The target is a type II toxin-antitoxin system VapC family toxin from a Candidatus Woesearchaeota archaeon.

Target sequence: MVMIYIVDTHAWIEYFQAGKKAPLLKKLFDSQADKFVTMECSLAELRGYALRNNADFNSLYNIVISNSLIFPVLRDQWINAAKIKHDIRKIKPKFGLMDAILVAKQRELKCKIISGDYDFKNLKDILYLGD

Starting antibody Fv, each chain numbered sequentially: VH: EVQLVESGGGLVQPGGSLRLSCAASGYTLSSNRFHWVRQAPGKGLEWVGYNIAGKGNTNYNEKFKGRFTISSDKSKNTAYLQMNSLRAEDTAVYYCSRRSDDVDFAYWGQGTLVTVSS VL: DIQMTQSPSSLSASVGDRVTITCRASQAVTVFLAWYQQKPGKAPKLLIYSSKYRATGVPSRFSGSGSGTDFTLTISSLQPEDFATYYCQESLGRPYTFGQGTKVEIK

Backbone model:
């Protein structure tokens, strides 16, 4: 069975930095049995990370596109994400709009999100990298 | 601009072998995933497999596993399809195709014809 | 293998007509479906990826829709240069599979 995963910015950064959960991510990516998606809004966040950390964005970008497909974010997805953000903020008060876009896409694809971001902890269908 | 040029096609006898090449050019931030797809005369398209240049990872349509080997040379920006134990039904135009950021079969070469005949 | 079945196998239409081609997958592929145009003697050309997104340079008369097992390519106003065979293709299964093609002929 092919599993579909949306990989968030935090998970990509974990992978780039060879963090504690990077071996798990490498195993998933190298298996090629599963499908990986990166939302285009995460690319902006990764560029911000690269600028703050004086990292080579082109190298990070090449890693992302080697292991996932980029999905655009459409107008209706932005609008729907606002409702999702509002609802999740009832239990995660700092939940962001870009995180809500990932949840909107997750519901469309009926898939999991890979993240180490605390704001995703204990949400439905998360492969959580924290702890 | 991304360009893909296949070469190495031609006439070969049944049981023979042939190596196809796909030379890629043009700068991109795109993936190094190269696909091979074939099309028999008058027929539809059939995926053969892919290779990730530089990593060596491959994935094959099981129909061809054992007879066909996909490889690449990152320094030459070239993908290869080694075909062994060729049969008449392998007669086809063989295309290489390159993955973009968004989709697996974004860029296509012109194809190279392989004819397997006595 | 996922079987991709296109309907119709062929059609004839006049310039300006709205043309609809359907593609059905034997099992769900969510949105991982692309559409290609192939003219005689040429390589396939990507039109639509991930069910509904137009590739760069593809005219706006081409649109795609669908999710799961049922997908549609629509040409809103057929032009003489749209004579071609159209293929759908899924990229969730292994092997990746193509539909059998739909030939569009212009009267």
């Amino acid at each position: 069975m092919v599993m579909i995963y949306i990989v968030d910015t935090h998970a990509w950064i974990e992978y780039f930095q060879a963090g504690k959960k990077a071996p798990l991510l490498k195993k998933l990516f190298d298996s090629q049995a599963d499908k990986f998606v990166t939302m285009e809004c995460s690319l902006a966040e990764l560029r911000g990370y690269a600028l703050r950390n004086n990292a080579d964005f082109n190298s990070l970008y090449n890693i992302v596109i080697s292991n996932s497909l980029i999905f655009p974010v459409l107008r209706d997805q932005w609008i729907n994400a606002a409702k999702i953000k509002h609802d999740i903020r009832k239990i995660k008060p700092k939940f962001g709009l870009m995180d809500a876009i990932l949840v909107a896409k997750q519901r469309e694809l009926k898939c999991k999100i890979i993240s180490g971001d605390y704001d995703f902890k204990n949400l439905k269908d998360i492969l959580y990298l924290g702890d | 601009e991304v360009q893909l040029v296949e070469s190495g096609g031609g006439l070969v006898q049944p049981g023979g072998s042939l190596r196809l090449s796909c030379a890629a050019s043009g700068y991109t931030l795109s993936s190094n995933r190269f696909h091979w797809v074939r099309q028999a005369p008058g027929k539809g398209l059939e995926w053969v497999g892919y290779n990730i240049a530089g990593k060596g990872n491959t994935n094959y349509n099981e129909k061809f596993k054992g007879r066909f080997t996909i490889s690449s040379d990152k320094s030459k920006n070239t993908a290869y399809l080694q075909m062994n134990s060729l049969r008449a039904e392998d007669t086809a135009v063989y295309y290489c195709s390159r993955r973009s950021d968004d989709v697996d079969f974004a860029y296509w070469g012109q194809g190279t014809l392989v004819t397997v005949s006595s | 293998d996922i079987q991709m079945t296109q309907s119709p196998s062929s059609l004839s239409a006049s310039v300006g007509d709205r043309v609809t081609i359907t593609c059905r997958a034997s099992q769900a592929v969510t949105v991982f479906l692309a559409w290609y145009q192939q003219k005689p003697g040429k390589a396939p050309k990507l039109l639509i990826y991930s069910s509904k997104y137009r590739a760069t340079g593809v005219p706006s008369r081409f649109s795609g829709s669908g999710s799961g097992t049922d997908f549609t390519l629509t040409i809103s106003s057929l032009q003489p240069e749209d004579f071609a065979t159209y293929y759908c293709q899924e990229s969730l299964g292994r092997p990746y599979t193509f539909g059998q093609g739909t030939k569009v002929e212009i009267k």

All structures and outcomes here come from computation, with nothing measured.

## Variant 1: heavy-chain K55Q + light-chain V31I + light-chain F32W

Heavy-chain K55 only grazes target D30 and N67. Light-chain V31 lies against target F71 and L109, and light-chain F32 against target I4, K35, V37 and F71. The variant ranks far lower than the start, with no reliable binding mode predicted. Two larger side chains may overcrowd this mostly hydrophobic patch, though no single substitution can be blamed.

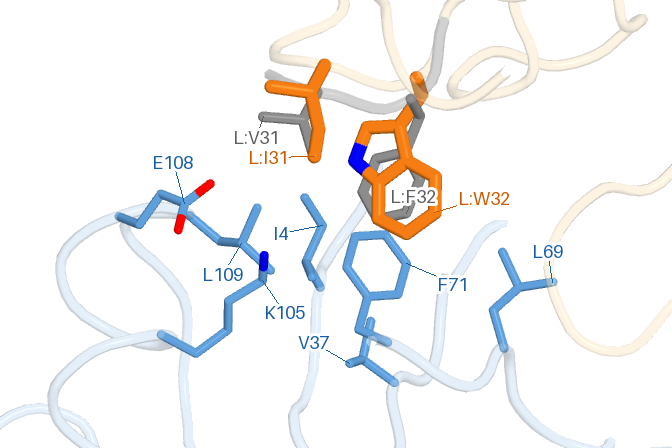
Light-chain F32W and V31I with target I4, V37, F71 and L109; old side chains are gray, new ones orange and target residues blue. Dashes in these pictures mark polar contacts in a single prediction; a bond that most other predictions lack is treated as absent in the text.

## Variant 2: heavy-chain L29I + heavy-chain S30E + light-chain F32M

Heavy-chain L29 brushes target Y61 and N62, heavy-chain S30 brushes target N62 and I65, and light-chain F32 covers the patch around target V37. This combination also ranks far lower, and its placement is uncertain. Flexible methionine may replace a flat ring poorly, but the heavy-chain substitutions could also be responsible.

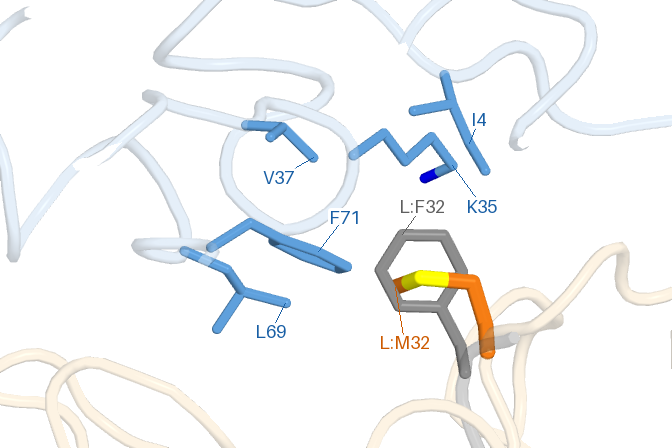
Light-chain F32M with target I4, K35, V37, L69 and F71.

## Variant 3: heavy-chain D104N

Heavy-chain D104, in CDR-H3, forms a salt bridge with target K35. With asparagine here, the design ranks lower. N104 keeps only marginal contact with the lysine, while heavy-chain R99 leaves target L69 and gains a hydrogen bond to the backbone of target I65. Asparagine is about the size of aspartate, so the missing charge is the likely cost.

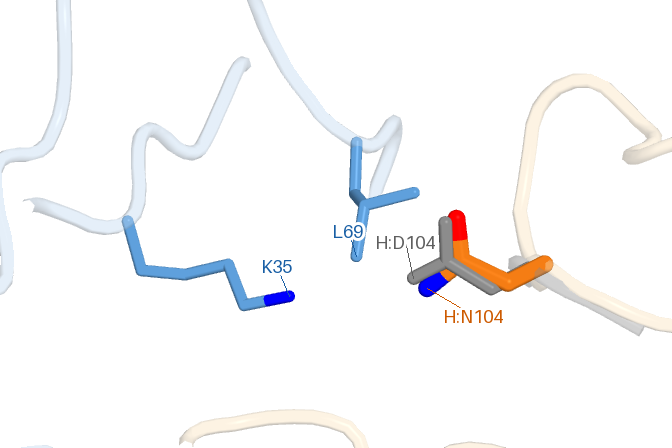
Heavy-chain D104N with target K35 and L69.

## Variant 4: heavy-chain L29Q + heavy-chain D104F + light-chain Y53A

These substitutions replace heavy-chain L29 at the interface edge, the aspartate paired with target K35, and light-chain Y53, which rests on target P72 and L74. The result ranks far lower, and no dependable complex emerges. Removing a charge pair and a ring's packing together may be too much.

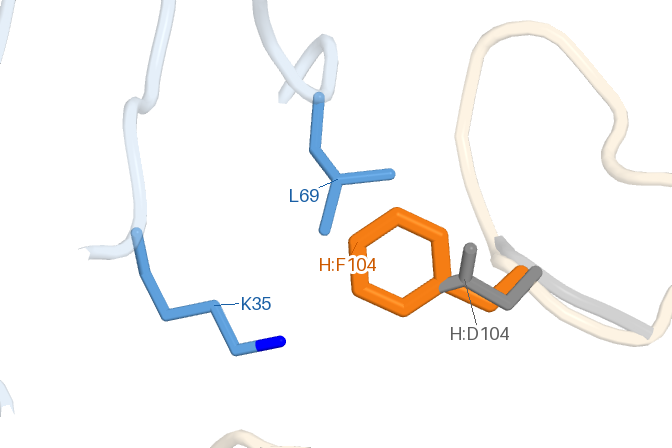
Heavy-chain D104F with target K35 and L69.

## Variant 5: heavy-chain N57Q

Heavy-chain N57, in CDR-H2, makes only slight contact with target D30 and Q32. The variant ranks higher and becomes the best design so far. Q57 hydrogen-bonds to target Q32, probably because one extra methylene brings its amide within reach.

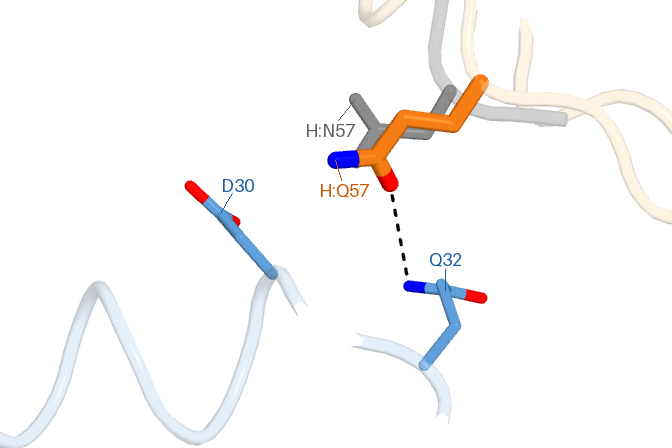
Heavy-chain N57Q with target D30 and Q32.

## Variant 6: heavy-chain R99N + heavy-chain D101L + light-chain Y53F

Heavy-chain R99 hydrogen-bonds to the backbone of target S68 and leans on target L69. Heavy-chain D101 hydrogen-bonds to target Y61, contacts target Y61 and I65, and pairs backbone to backbone with target I70. Light-chain Y53 sits on target P72 and L74.

Against the N57Q design, this one ranks far lower and cannot be placed with confidence. Asparagine lacks arginine's reach and leucine's side chain cannot hydrogen-bond, so two polar anchors are plausibly lost at once.

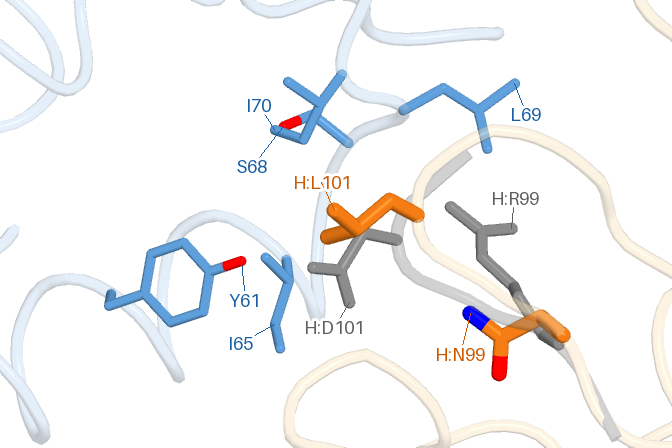
Heavy-chain D101L and R99N with target Y61, I65, S68, L69 and I70.

## Variant 7: heavy-chain Y50R + heavy-chain D101E + light-chain S50D

Heavy-chain Y50 hydrogen-bonds to target Q32, heavy-chain D101 does so to target Y61, and light-chain S50 sits against target F71. Together the substitutions rank far lower, leaving the binding geometry unresolved. A carboxylate beside the target's phenylalanine could be costly to bury, and glutamate may overshoot the tyrosine, but neither idea is tested alone.

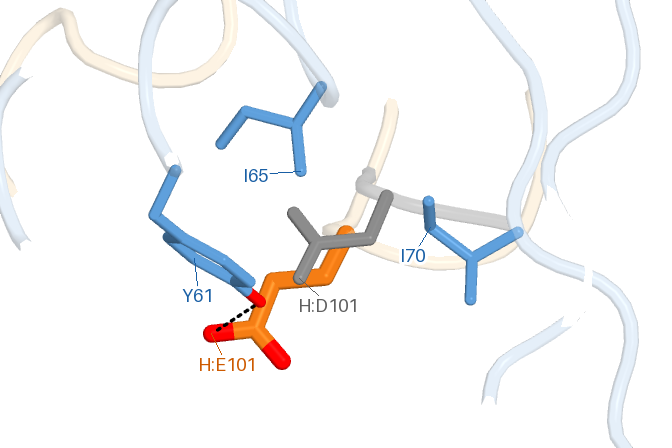
Heavy-chain D101E with target Y61, I65 and I70.

## Variant 8: heavy-chain R99G

Glycine removes the CDR-H3 side chain that reaches target S68 and L69. The design ranks far lower. G99 makes no lasting contact, and heavy-chain R33 loses a hydrogen bond to target Q32. New packing by heavy-chain Q57 on target Q32 and light-chain F32 on target L69 does not compensate. The arginine appears to be an anchor, although glycine may also loosen the loop.

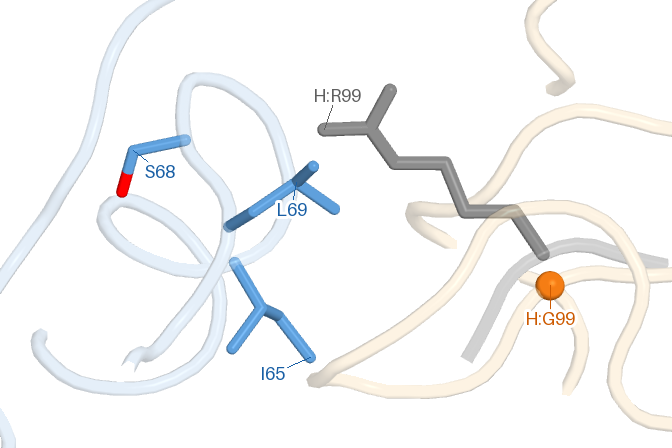
Heavy-chain R99G with target I65, S68 and L69.

## Variant 9: heavy-chain R99L

The same arginine, bonded to the backbone of target S68, now gives way to a hydrophobic residue. Leucine too ranks far lower. It holds no stable contact, and hydrogen bonds vanish from heavy-chain R33 and Y50 to target Q32, and from heavy-chain D101 to target Y61. New ones link heavy-chain N59 to target Q32 and light-chain Y53 to target K105, suggesting a shifted binder. Taken with glycine, this implies that the position needs arginine's length and hydrogen-bond donors more than bulk alone.

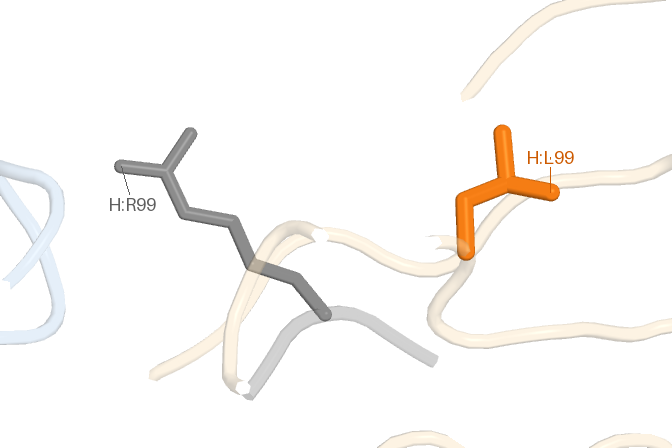
Heavy-chain R99L, with the old binder overlaid on the new pose and no target residue near enough to draw.

## Variant 10: heavy-chain D104P + light-chain Y53V

Heavy-chain D104 pairs with target K35, and light-chain Y53 covers target P72 and L74. The pair of substitutions ranks far lower and yields no trustworthy arrangement. Proline removes the charge and may distort CDR-H3; valine's share of the loss is unknown.

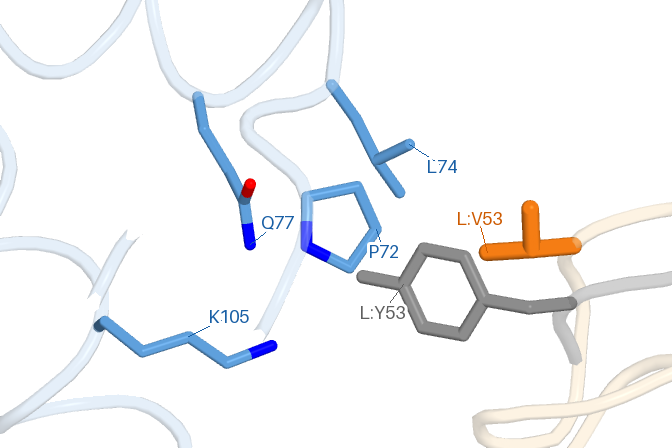
Light-chain Y53V with target P72, L74, Q77 and K105.

## Variant 11: heavy-chain Q57Y + heavy-chain S100M

Heavy-chain Q57 hydrogen-bonds to target Q32, while heavy-chain S100 skims target L69. This variant ranks far lower. Y57 lies against target Q32 without the hydrogen bond, M100 finds no consistent partner, and heavy-chain D101 shifts its packing from target Y61 to I70. The lost bond may contribute, as may a bulky methionine between two anchoring residues.

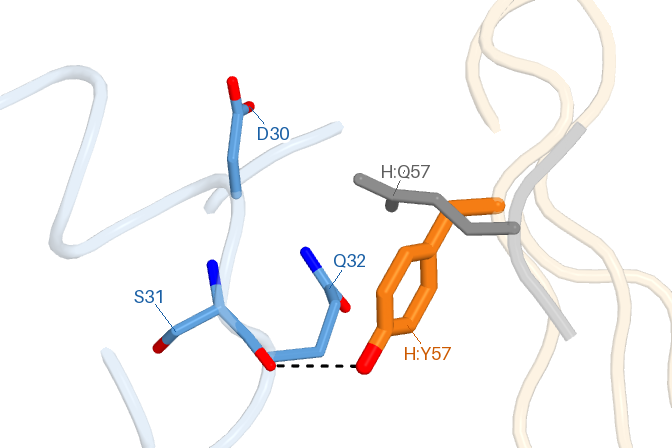
Heavy-chain Q57Y with target D30, S31 and Q32.

## Variant 12: heavy-chain S31A + heavy-chain D102T

Heavy-chain S31 lightly touches target I65, and heavy-chain D102 is at the fringe of target L69 and I70. The variant ranks higher than the N57Q design and is carried forward. T102 and heavy-chain D101 now pack against target I70, heavy-chain L29 meets target I65, and A31 just reaches target S66. Heavy-chain R33 loses its bond to target Q32, which therefore seems dispensable. Threonine probably suits these nonpolar neighbors better than a carboxylate does, though alanine may share the credit.

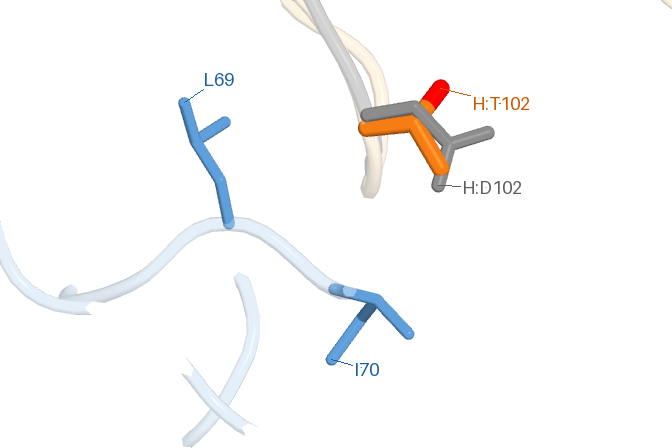
Heavy-chain D102T with target L69 and I70.

## Variant 13: heavy-chain S30G

In the best design so far, heavy-chain S30 hydrogen-bonds to target S66. Glycine ranks about level, so serine stays. G30 lacks that bond and only brushes target I65, suggesting that this peripheral bond adds little to predicted binding.

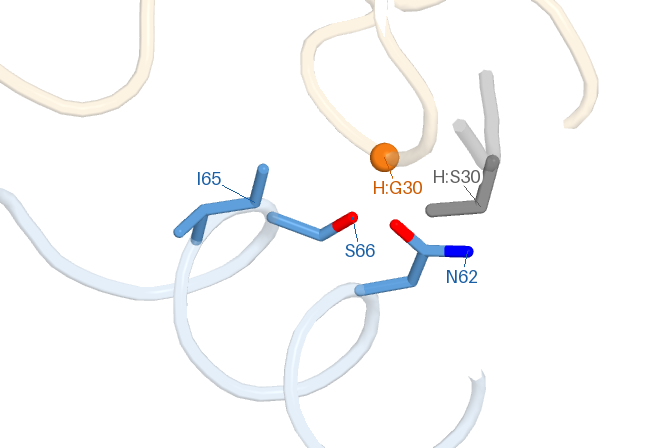
Heavy-chain S30G with target N62, I65 and S66.

## Variant 14: light-chain T30S + light-chain Y53L + light-chain R54L

Light-chain T30 packs against target I4, light-chain Y53 spans target P72 and L74, and light-chain R54 has no persistent target contact. The variant ranks higher, and all three substitutions are kept. S30 only grazes target I4 and L109, L53 retains target P72 alone, and L54 stays off the target. Heavy-chain D101 also loses its side-on packing with target I70. These thinner contacts do not explain the gain, but they show that position 53 can do without a ring.

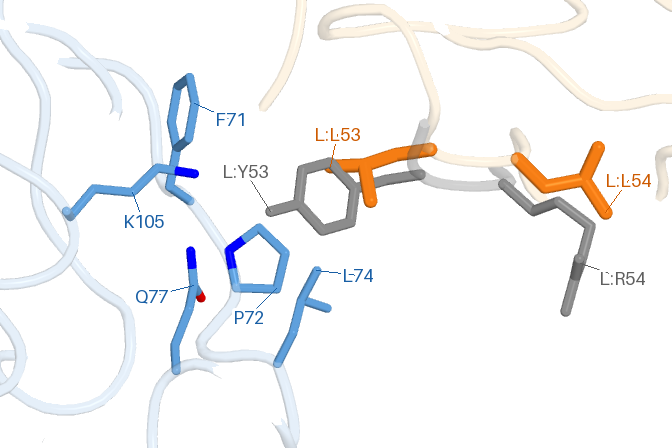
Light-chain Y53L and R54L with target F71, P72, L74, Q77 and K105.

## Variant 15: heavy-chain N32Y + light-chain L92F + light-chain R94F

Heavy-chain N32 has no regular target partner. Light-chain L92 lies against target V2, I4 and K35, and light-chain R94 now only brushes target Q32. The ranking is essentially unchanged, and the substitutions are not adopted.

Y32 reaches target I65, F92 keeps leucine's partners, and F94 rests on target Q32. Heavy-chain A31 and D101 gain packing with target N62 and Y61, respectively. However, the salt bridge to target K35 disappears, and positively charged heavy-chain R33 comes close to that lysine. Heavy-chain R99 also loses target L69, and light-chain F32 loses target V37. Gains and losses appear to cancel.

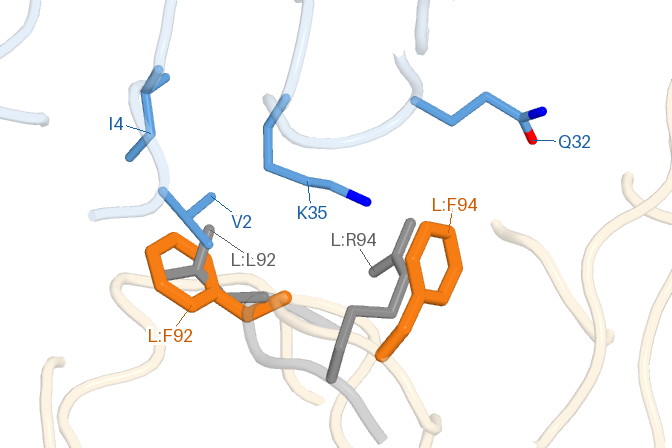
Light-chain L92F and R94F with target V2, I4, Q32 and K35.

## The final design

Variant 14 is the best overall, ranking far higher than the start with a confidently predicted interface. It carries heavy-chain S31A + N57Q + D102T and light-chain T30S + Y53L + R54L. The contacts first made by heavy-chain Q57 and T102 are not prominent in this final model, so their explanations remain tentative.

Final sequence: VH: EVQLVESGGGLVQPGGSLRLSCAASGYTLSANRFHWVRQAPGKGLEWVGYNIAGKGQTNYNEKFKGRFTISSDKSKNTAYLQMNSLRAEDTAVYYCSRRSDTVDFAYWGQGTLVTVSS VL: DIQMTQSPSSLSASVGDRVTITCRASQAVSVFLAWYQQKPGKAPKLLIYSSKLLATGVPSRFSGSGSGTDFTLTISSLQPEDFATYYCQESLGRPYTFGQGTKVEIK

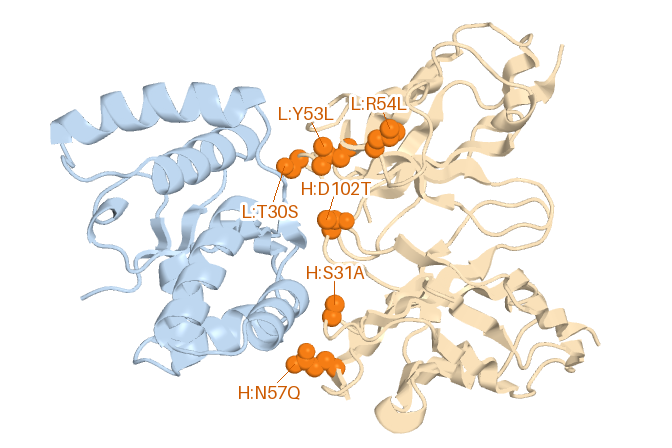
The final complex, with the target pale blue, the binder pale orange and side chains that differ from the start as orange spheres.

## What the target wants

The predictions favor a polar CDR-H3 beside a hydrophobic light-chain surface. The clearest preferences are arginine at heavy-chain 99, bonding to the backbone of target I65 and S68, and a negative charge at heavy-chain 104 for target K35. Heavy-chain D101 engages target Y61 and I70, while light-chain V31, F32, S50 and L92 cover the surface formed by target V2, I4, V37, F71 and L109. These persist in the final design, although none is tested alone.

Around that core, the predictions favor hydrogen-bonding partners for target Q32, namely heavy-chain Y50 and Q57. Small uncharged residues at heavy-chain 31 and 102 do well together, and leucine at light-chain 53 suffices for target P72.

The predictions argue against glycine or leucine at heavy-chain 99, neutralizing heavy-chain 104 on its own, and replacing several core residues together. Extra aromatic packing brings no predicted gain when existing contacts are lost along the way.